The target is a GST N-terminal domain-containing protein from Bacillota.

Target sequence: MFQMVGADWCDKCRKAKRVLQEKGLWEQIEYIDYDTPAGKKLAAQLGAEHIPFFVDQGELVEYVGQILHKLTEANLKKSLGLGGGEVFQ

Starting binder sequence: SNFTEKEQKVIDDLSEYIKKNLPKEKYEKGMKVFEKIKKNISKILKFYEDFKPKTQEDIALIFDFLMDILG

Every structure and binding effect here is a computational prediction, and none was measured.

## Variant 1

The binder receives Ile44Trp, Asp50Thr and Ile69Phe. Ile44 rests against target Leu80, Asp50 grazes target Lys23 and Gly24, and Ile69 lies on target Leu76 and Lys77.

Following these mutations, the target is predicted to be bound far worse than by the parent sequence, here the starting binder. No reliable binding pose emerges. Two bulky aromatic rings may overcrowd the target's Leu76–Leu80 patch.

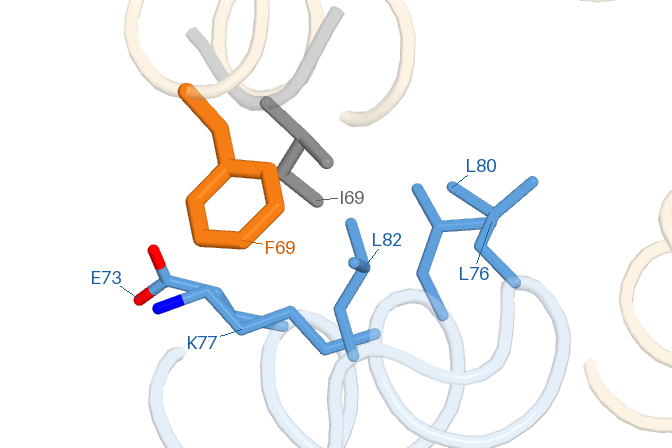
Ile69Phe is overlaid on the parent pose near target Leu76, Lys77 and Leu80, with the old side chain gray, the new one orange and target residues blue. Only one of the repeated predictions is pictured each time, with dashes for its possible hydrogen bonds; some don't hold up in repeat predictions, and the text doesn't count them.

## Variant 2

Phe65Thr changes a residue in the binder's third helix that touches target His69, Thr72 and Glu73.

With it in place, the binder is expected to bind better, and this becomes the parent sequence. Thr65 keeps Thr72 and Glu73 and trades His69 for Leu76. Binder Leu61 gains target Thr72 and binder Ile69 gains target Glu73, while binder Phe51 loses Thr72. The smaller side chain probably lets the helices settle closer.

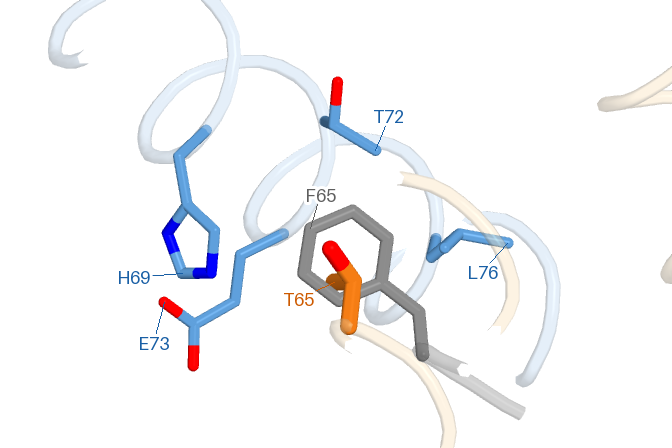
Phe65Thr is shown with target His69, Thr72, Glu73 and Leu76.

## Variant 3

Lys39Thr alters a second-helix binder residue with no lasting target contact.

The sequence containing it is predicted to bind about as tightly as the parent, which is retained. Thr39 also stays clear of the target, which likely explains the indifference.

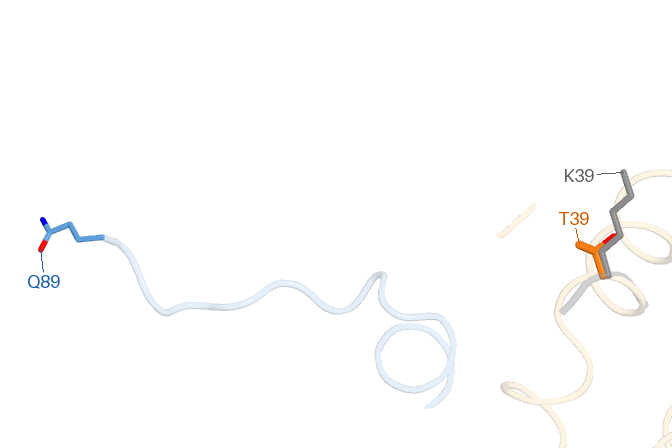
Lys39Thr is shown with target Gln89.

## Variant 4

Asp12Asn, Phe34Leu and Asp50Ile come together. Of these binder residues, only Asp50 reaches the target, brushing Lys23 and Gly24.

Computed affinity stands roughly level with that of the parent, which stays. Ile50 brushes the same pair and the other two remain out of contact, so the interface is little changed.

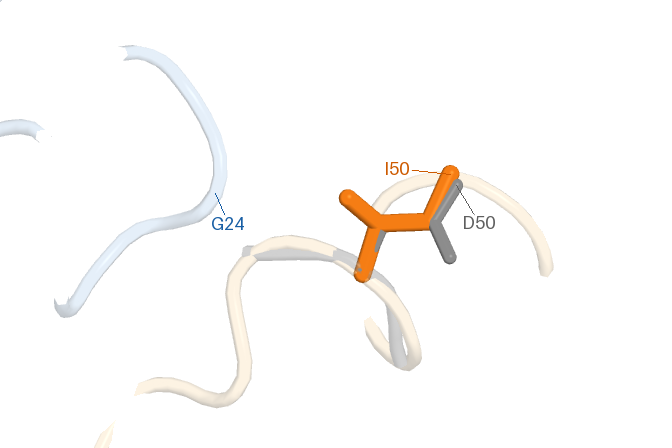
Asp50Ile is shown with target Gly24.

## Variant 5

The mutations are Lys43Gln, Phe51Tyr and Ile69Arg. Binder Lys43 touches target Leu80, Phe51 touches target Lys23, and Ile69 spans target Glu73, Leu76 and Lys77.

In silico, they should lower affinity sharply, and the variant is dropped. The binder cannot be placed with confidence. Arg69 may suffer from bringing positive charge against target Leu76 and Lys77, though its effect is not isolated.

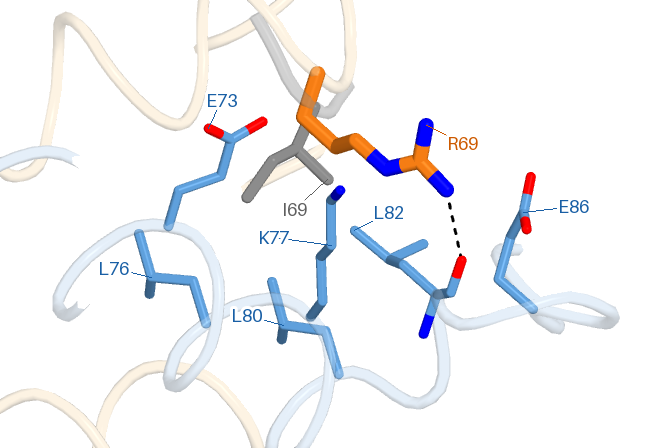
Ile69Arg is shown with target Glu73, Leu76, Lys77 and Leu80.

## Variant 6

Lys43Ser accompanies Lys52His. Binder Lys43 leans on target Leu80, and the binder's loop residue Lys52 skims target Glu22.

Following these mutations, the target should be bound about as well as by the parent, which remains. Ser43 still meets Leu80, while His52 makes no steady contact. Neither lysine's charge seems essential.

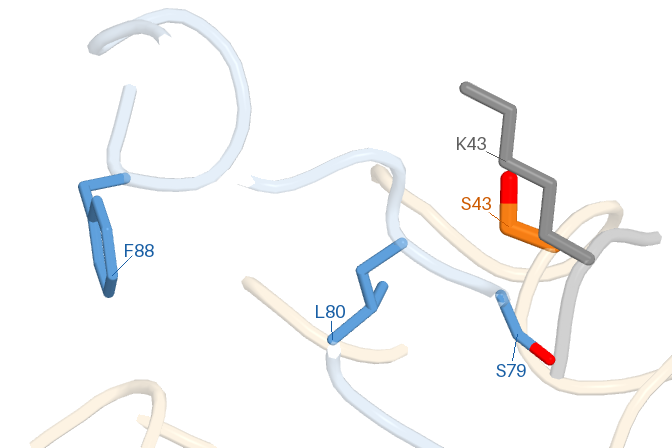
Lys43Ser is shown with target Ser79, Leu80 and Phe88.

## Variant 7

The binder takes Phe47Pro, Asp50Ile and Leu61Phe. Phe47 covers target Thr72, Asn75 and Leu76, Asp50 grazes target Lys23 and Gly24, and Leu61 meets target His69 and Thr72.

With these in place, predicted binding is about the same, so the parent stays. Pro47 trades Thr72 for Ser79, Ile50 reaches target Leu25, and Phe61 keeps its partners. Binder Lys43 gains a backbone hydrogen bond to Ser79 and binder Phe51 shifts from Lys23 to Thr72, but binder Ile44 loses target Leu80 and binder Thr65 loses Thr72. Gains and losses may cancel.

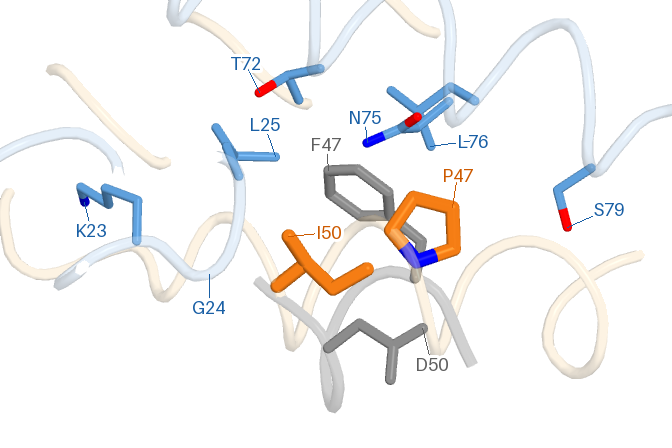
Phe47Pro and Asp50Ile are shown with target Leu25, Asn75, Leu76 and Ser79.

## Variant 8

Phe34Leu and Asp50Ile return, now with Lys46Pro. Binder Phe34 and Lys46 have no steady target partners, and Asp50 lightly touches target Lys23 and Gly24.

This sequence is predicted to bind more tightly and becomes the parent, with all three mutations. Ile50 settles on Gly24 and binder Phe51 gains target Leu25, while Leu34 and Pro46 stay out of contact. Since the other two mutations appeared in variant 4 without benefit, proline may help by bending the second helix, but it is never tested alone.

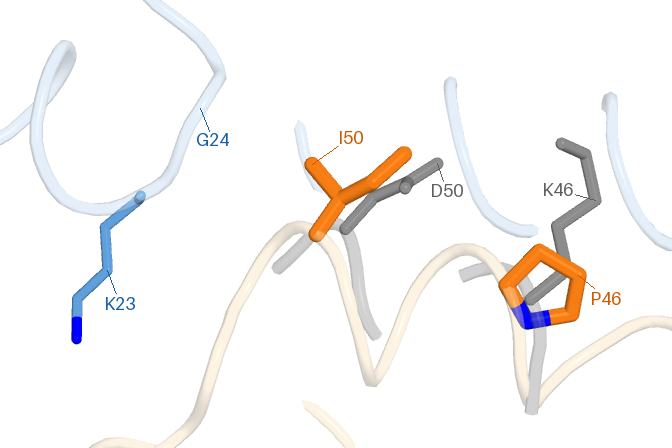
Asp50Ile and Lys46Pro are shown with target Lys23 and Gly24.

## Variant 9

Lys36Val replaces a binder residue that only just reaches target Gln89.

Modelled affinity stands about level with the parent's, and the mutation is not kept. Val36 loses that faint contact, which apparently contributes little.

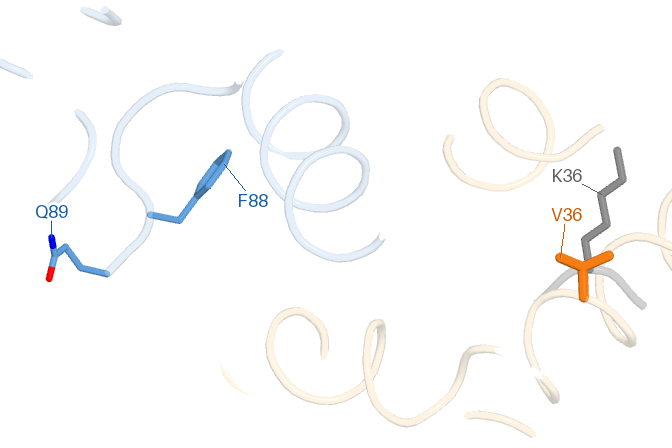
Lys36Val is shown with target Phe88 and Gln89.

## Variant 10

Lys52Met changes the binder's loop, where Lys52 now skims target Lys23.

In silico, it should leave affinity essentially unaltered, and the parent stays. Like histidine earlier, methionine finds no steady partner, suggesting that this position lies outside the working interface.

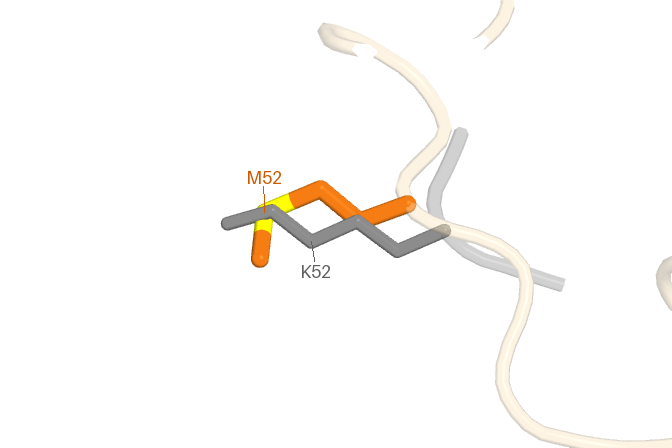
Lys52Met is shown with no target residue near enough to draw.

## Variant 11

Asn40Gln, Ile44Val and Leu66Glu are combined. Binder Asn40 and Ile44 flank target Leu80, and Leu66 rests on target Leu76.

Following these mutations, the target is expected to be bound far worse, so the parent stays. No dependable complex is modelled. Glu66 is a likely cause, since burying a carboxylate against leucine costs hydration without supplying a partner.

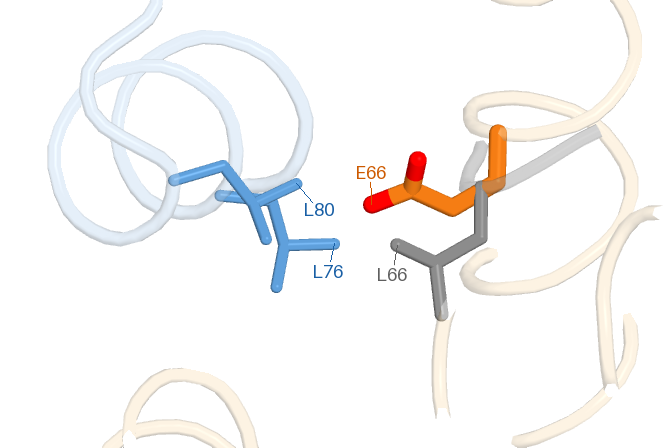
Leu66Glu is overlaid on the parent pose beside target Leu76 and Leu80.

## Variant 12

The binder receives Ile44Phe, Phe47Lys and Ile62Tyr. Ile44 touches target Leu80, Phe47 covers target Thr72, Asn75 and Leu76, and Ile62 grazes Leu76.

With these in place, predicted binding is much weaker, and the variant is set aside. Its position on the target is uncertain. Extra bulk and a new charge could each disrupt the packing around the target's leucines.

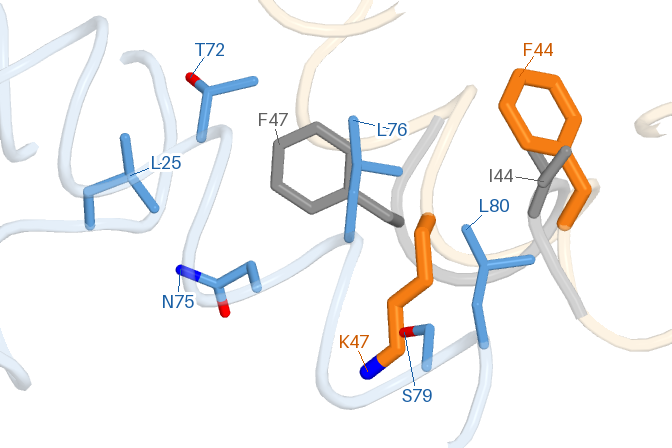
Phe47Lys and Ile44Phe are overlaid on the parent pose near target Asn75, Leu76 and Leu80.

## Variant 13

Ile50Glu is paired with Leu61Arg. Binder Ile50 sits on target Gly24, and Leu61 on target His69 and Thr72.

This sequence is predicted to bind more loosely than the parent, which remains. Glu50 keeps Gly24, while Arg61 keeps Thr72 and swaps His69 for target Leu68. Neither forms a salt bridge, so the cost of partly burying their charges may go unpaid.

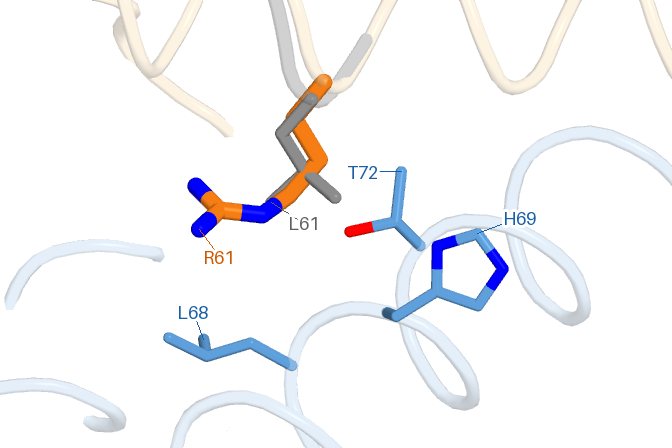
Leu61Arg is shown with target Leu68, His69 and Thr72.

## Variant 14

Phe47Leu comes with Ile69Asp. Binder Phe47 contacts target Thr72, Asn75 and Leu76, and Ile69 contacts target Glu73, Leu76 and Lys77.

Computed affinity falls far below that of the parent, which is kept. No trustworthy pose results. Position 47 accepted proline in variant 7, so suspicion falls more on Asp69, which removes nonpolar packing and puts negative charge near Glu73.

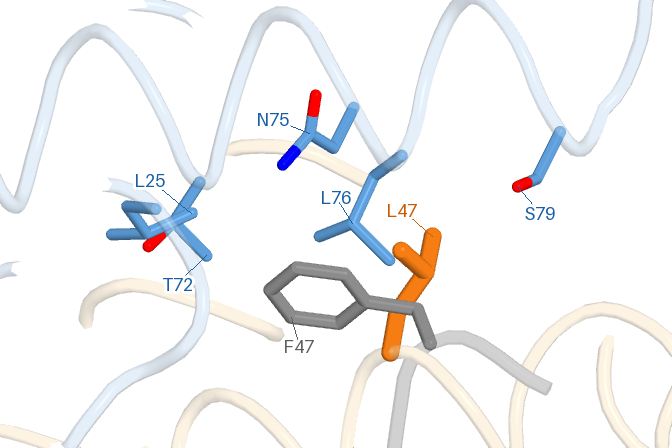
Phe47Leu is overlaid on the parent pose near target Thr72, Asn75 and Leu76.

## Variant 15

The mutations are Lys43Tyr and Asp58Leu. Binder Lys43 touches target Leu80, and Asp58 forms a salt bridge with target Lys23.

In silico, they should lower affinity, so neither is kept. Tyr43 still touches Leu80, and Leu58 lies against Lys23 but cannot pair with its charge. The lost salt bridge is the likelier cause, though tyrosine may contribute.

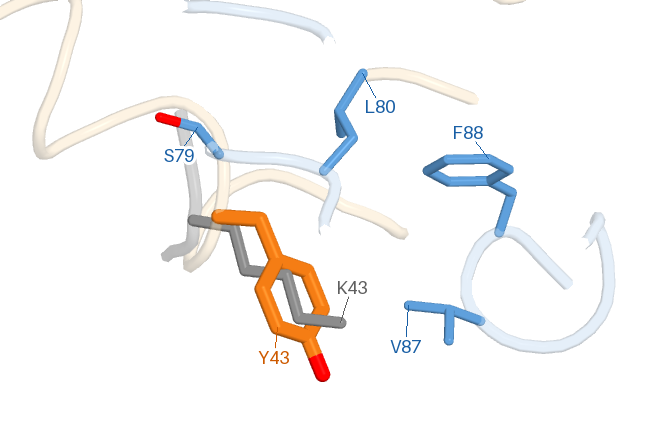
Lys43Tyr is shown with target Ser79, Leu80 and Phe88.

## Variant 16

Phe51Tyr adds a hydroxyl to a binder ring that rests on target Lys23 and Leu25.

Following this mutation, the target is predicted to be bound worse, and the parent stays. Tyr51 keeps Lys23 but loses Leu25, suggesting that the polar tip suits this nonpolar spot poorly. It may also have hurt variant 5.

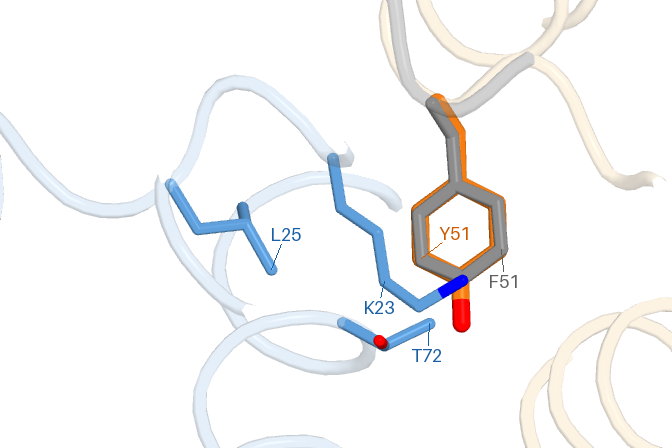
Phe51Tyr is shown with target Lys23, Leu25 and Thr72.

## Variant 17

Thr65Asn and Leu66Lys alter neighboring binder residues. Both touch target Leu76, and Thr65 also meets target Thr72 and Glu73.

With both in place, the binder is expected to bind far worse, and the parent is retained. The model finds no convincing arrangement. As in variant 11, a charge at position 66 may be incompatible with Leu76.

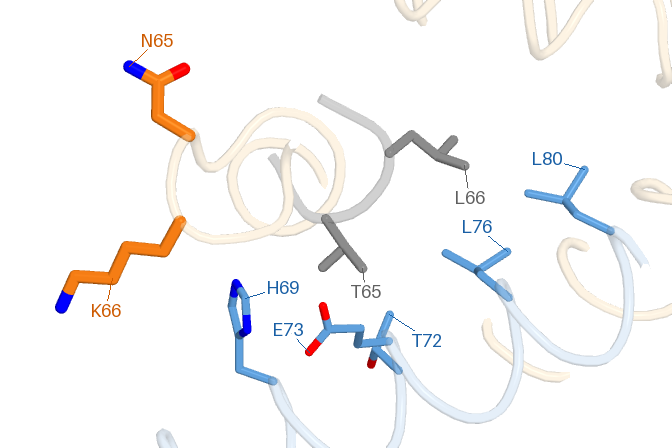
Thr65Asn and Leu66Lys are overlaid on the parent pose near target Thr72, Glu73 and Leu76.

## Variant 18

Ile44Val joins Ile50Trp. Binder Ile44 lies against target Leu80, and Ile50 against target Gly24.

This sequence is predicted to bind more tightly and becomes the parent. Trp50 spreads across target Leu25, Gln28, Asn75 and Phe88, while Val44 only brushes target Ser79 and Leu80. Binder Lys43 gains a backbone hydrogen bond to Ser79, although binder Phe47 loses target Thr72 and binder Phe51 loses Leu25. The broad indole ring probably fills a site that smaller residues leave open, but the two mutations are not separated.

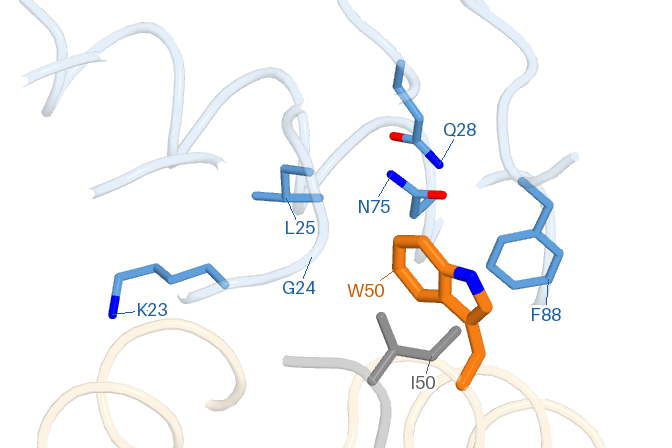
Ile50Trp is shown with target Leu25, Gln28, Asn75 and Phe88.

## Variant 19

The binder takes Val44Gln, Asp58Trp and Thr65Leu. Val44 grazes target Ser79 and Leu80, Asp58 pairs with target Lys23, and Thr65 meets target Thr72, Glu73 and Leu76.

Predicted affinity stands far below that of the parent, which stays. No reliable pose remains. Removing the salt bridge and enlarging position 65 could both contribute.

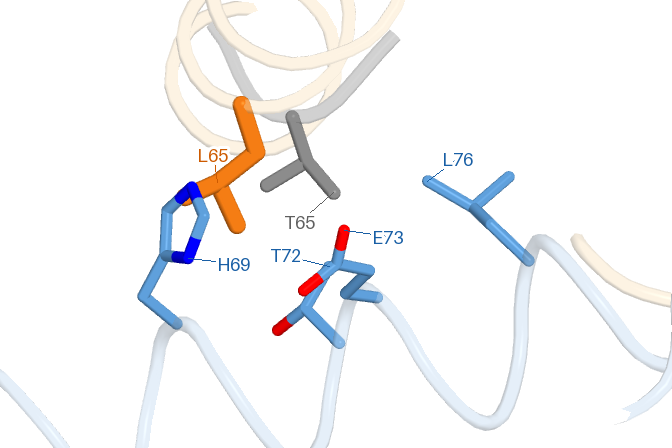
Thr65Leu is overlaid on the parent pose near target Thr72, Glu73 and Leu76.

## What the predictions favor

The best design is variant 18, predicted to bind far better than the start, with a confidently modelled interface. It carries Phe34Leu, Ile44Val, Lys46Pro, Asp50Trp and Phe65Thr.

Final binder sequence: SNFTEKEQKVIDDLSEYIKKNLPKEKYEKGMKVLEKIKKNISKVLPFYEWFKPKTQEDIALIFDTLMDILG

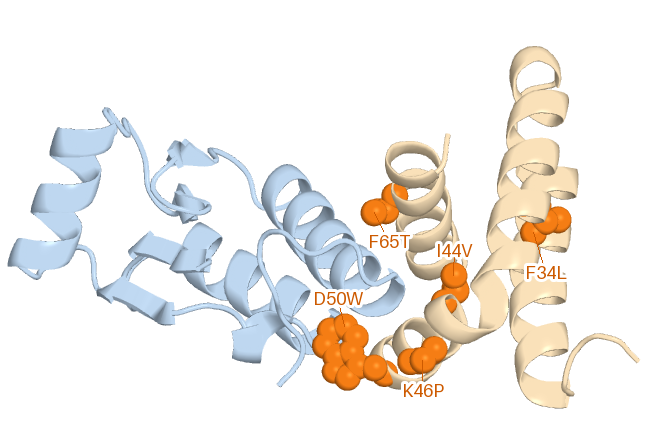
The final complex shows the target in pale blue, the binder in pale orange and side chains that differ from the start as orange spheres.

The predictions favor nonpolar cover for target Leu76, supplied by binder Phe47, Leu66 and Ile69, with a compact threonine at binder position 65. They favor tryptophan at position 50, reaching target Leu25, Gln28, Asn75 and Phe88, and phenylalanine over tyrosine at 51. Binder Leu61 covers target Thr72, while binder Asn40 and Lys43 flank target Leu80.

Polar contacts complete the modelled interface: binder Asp58 pairs with target Lys23, binder Asp68 hydrogen-bonds to target His69, and binder Lys43 makes a backbone hydrogen bond to target Ser79.

The predictions disfavor charges at binder positions 47, 61, 66 and 69, large aromatics at 44, and loss of Asp58, although these warnings all come from combined mutations. The substitutions tried at binder positions 36, 39 and 52 make little predicted difference.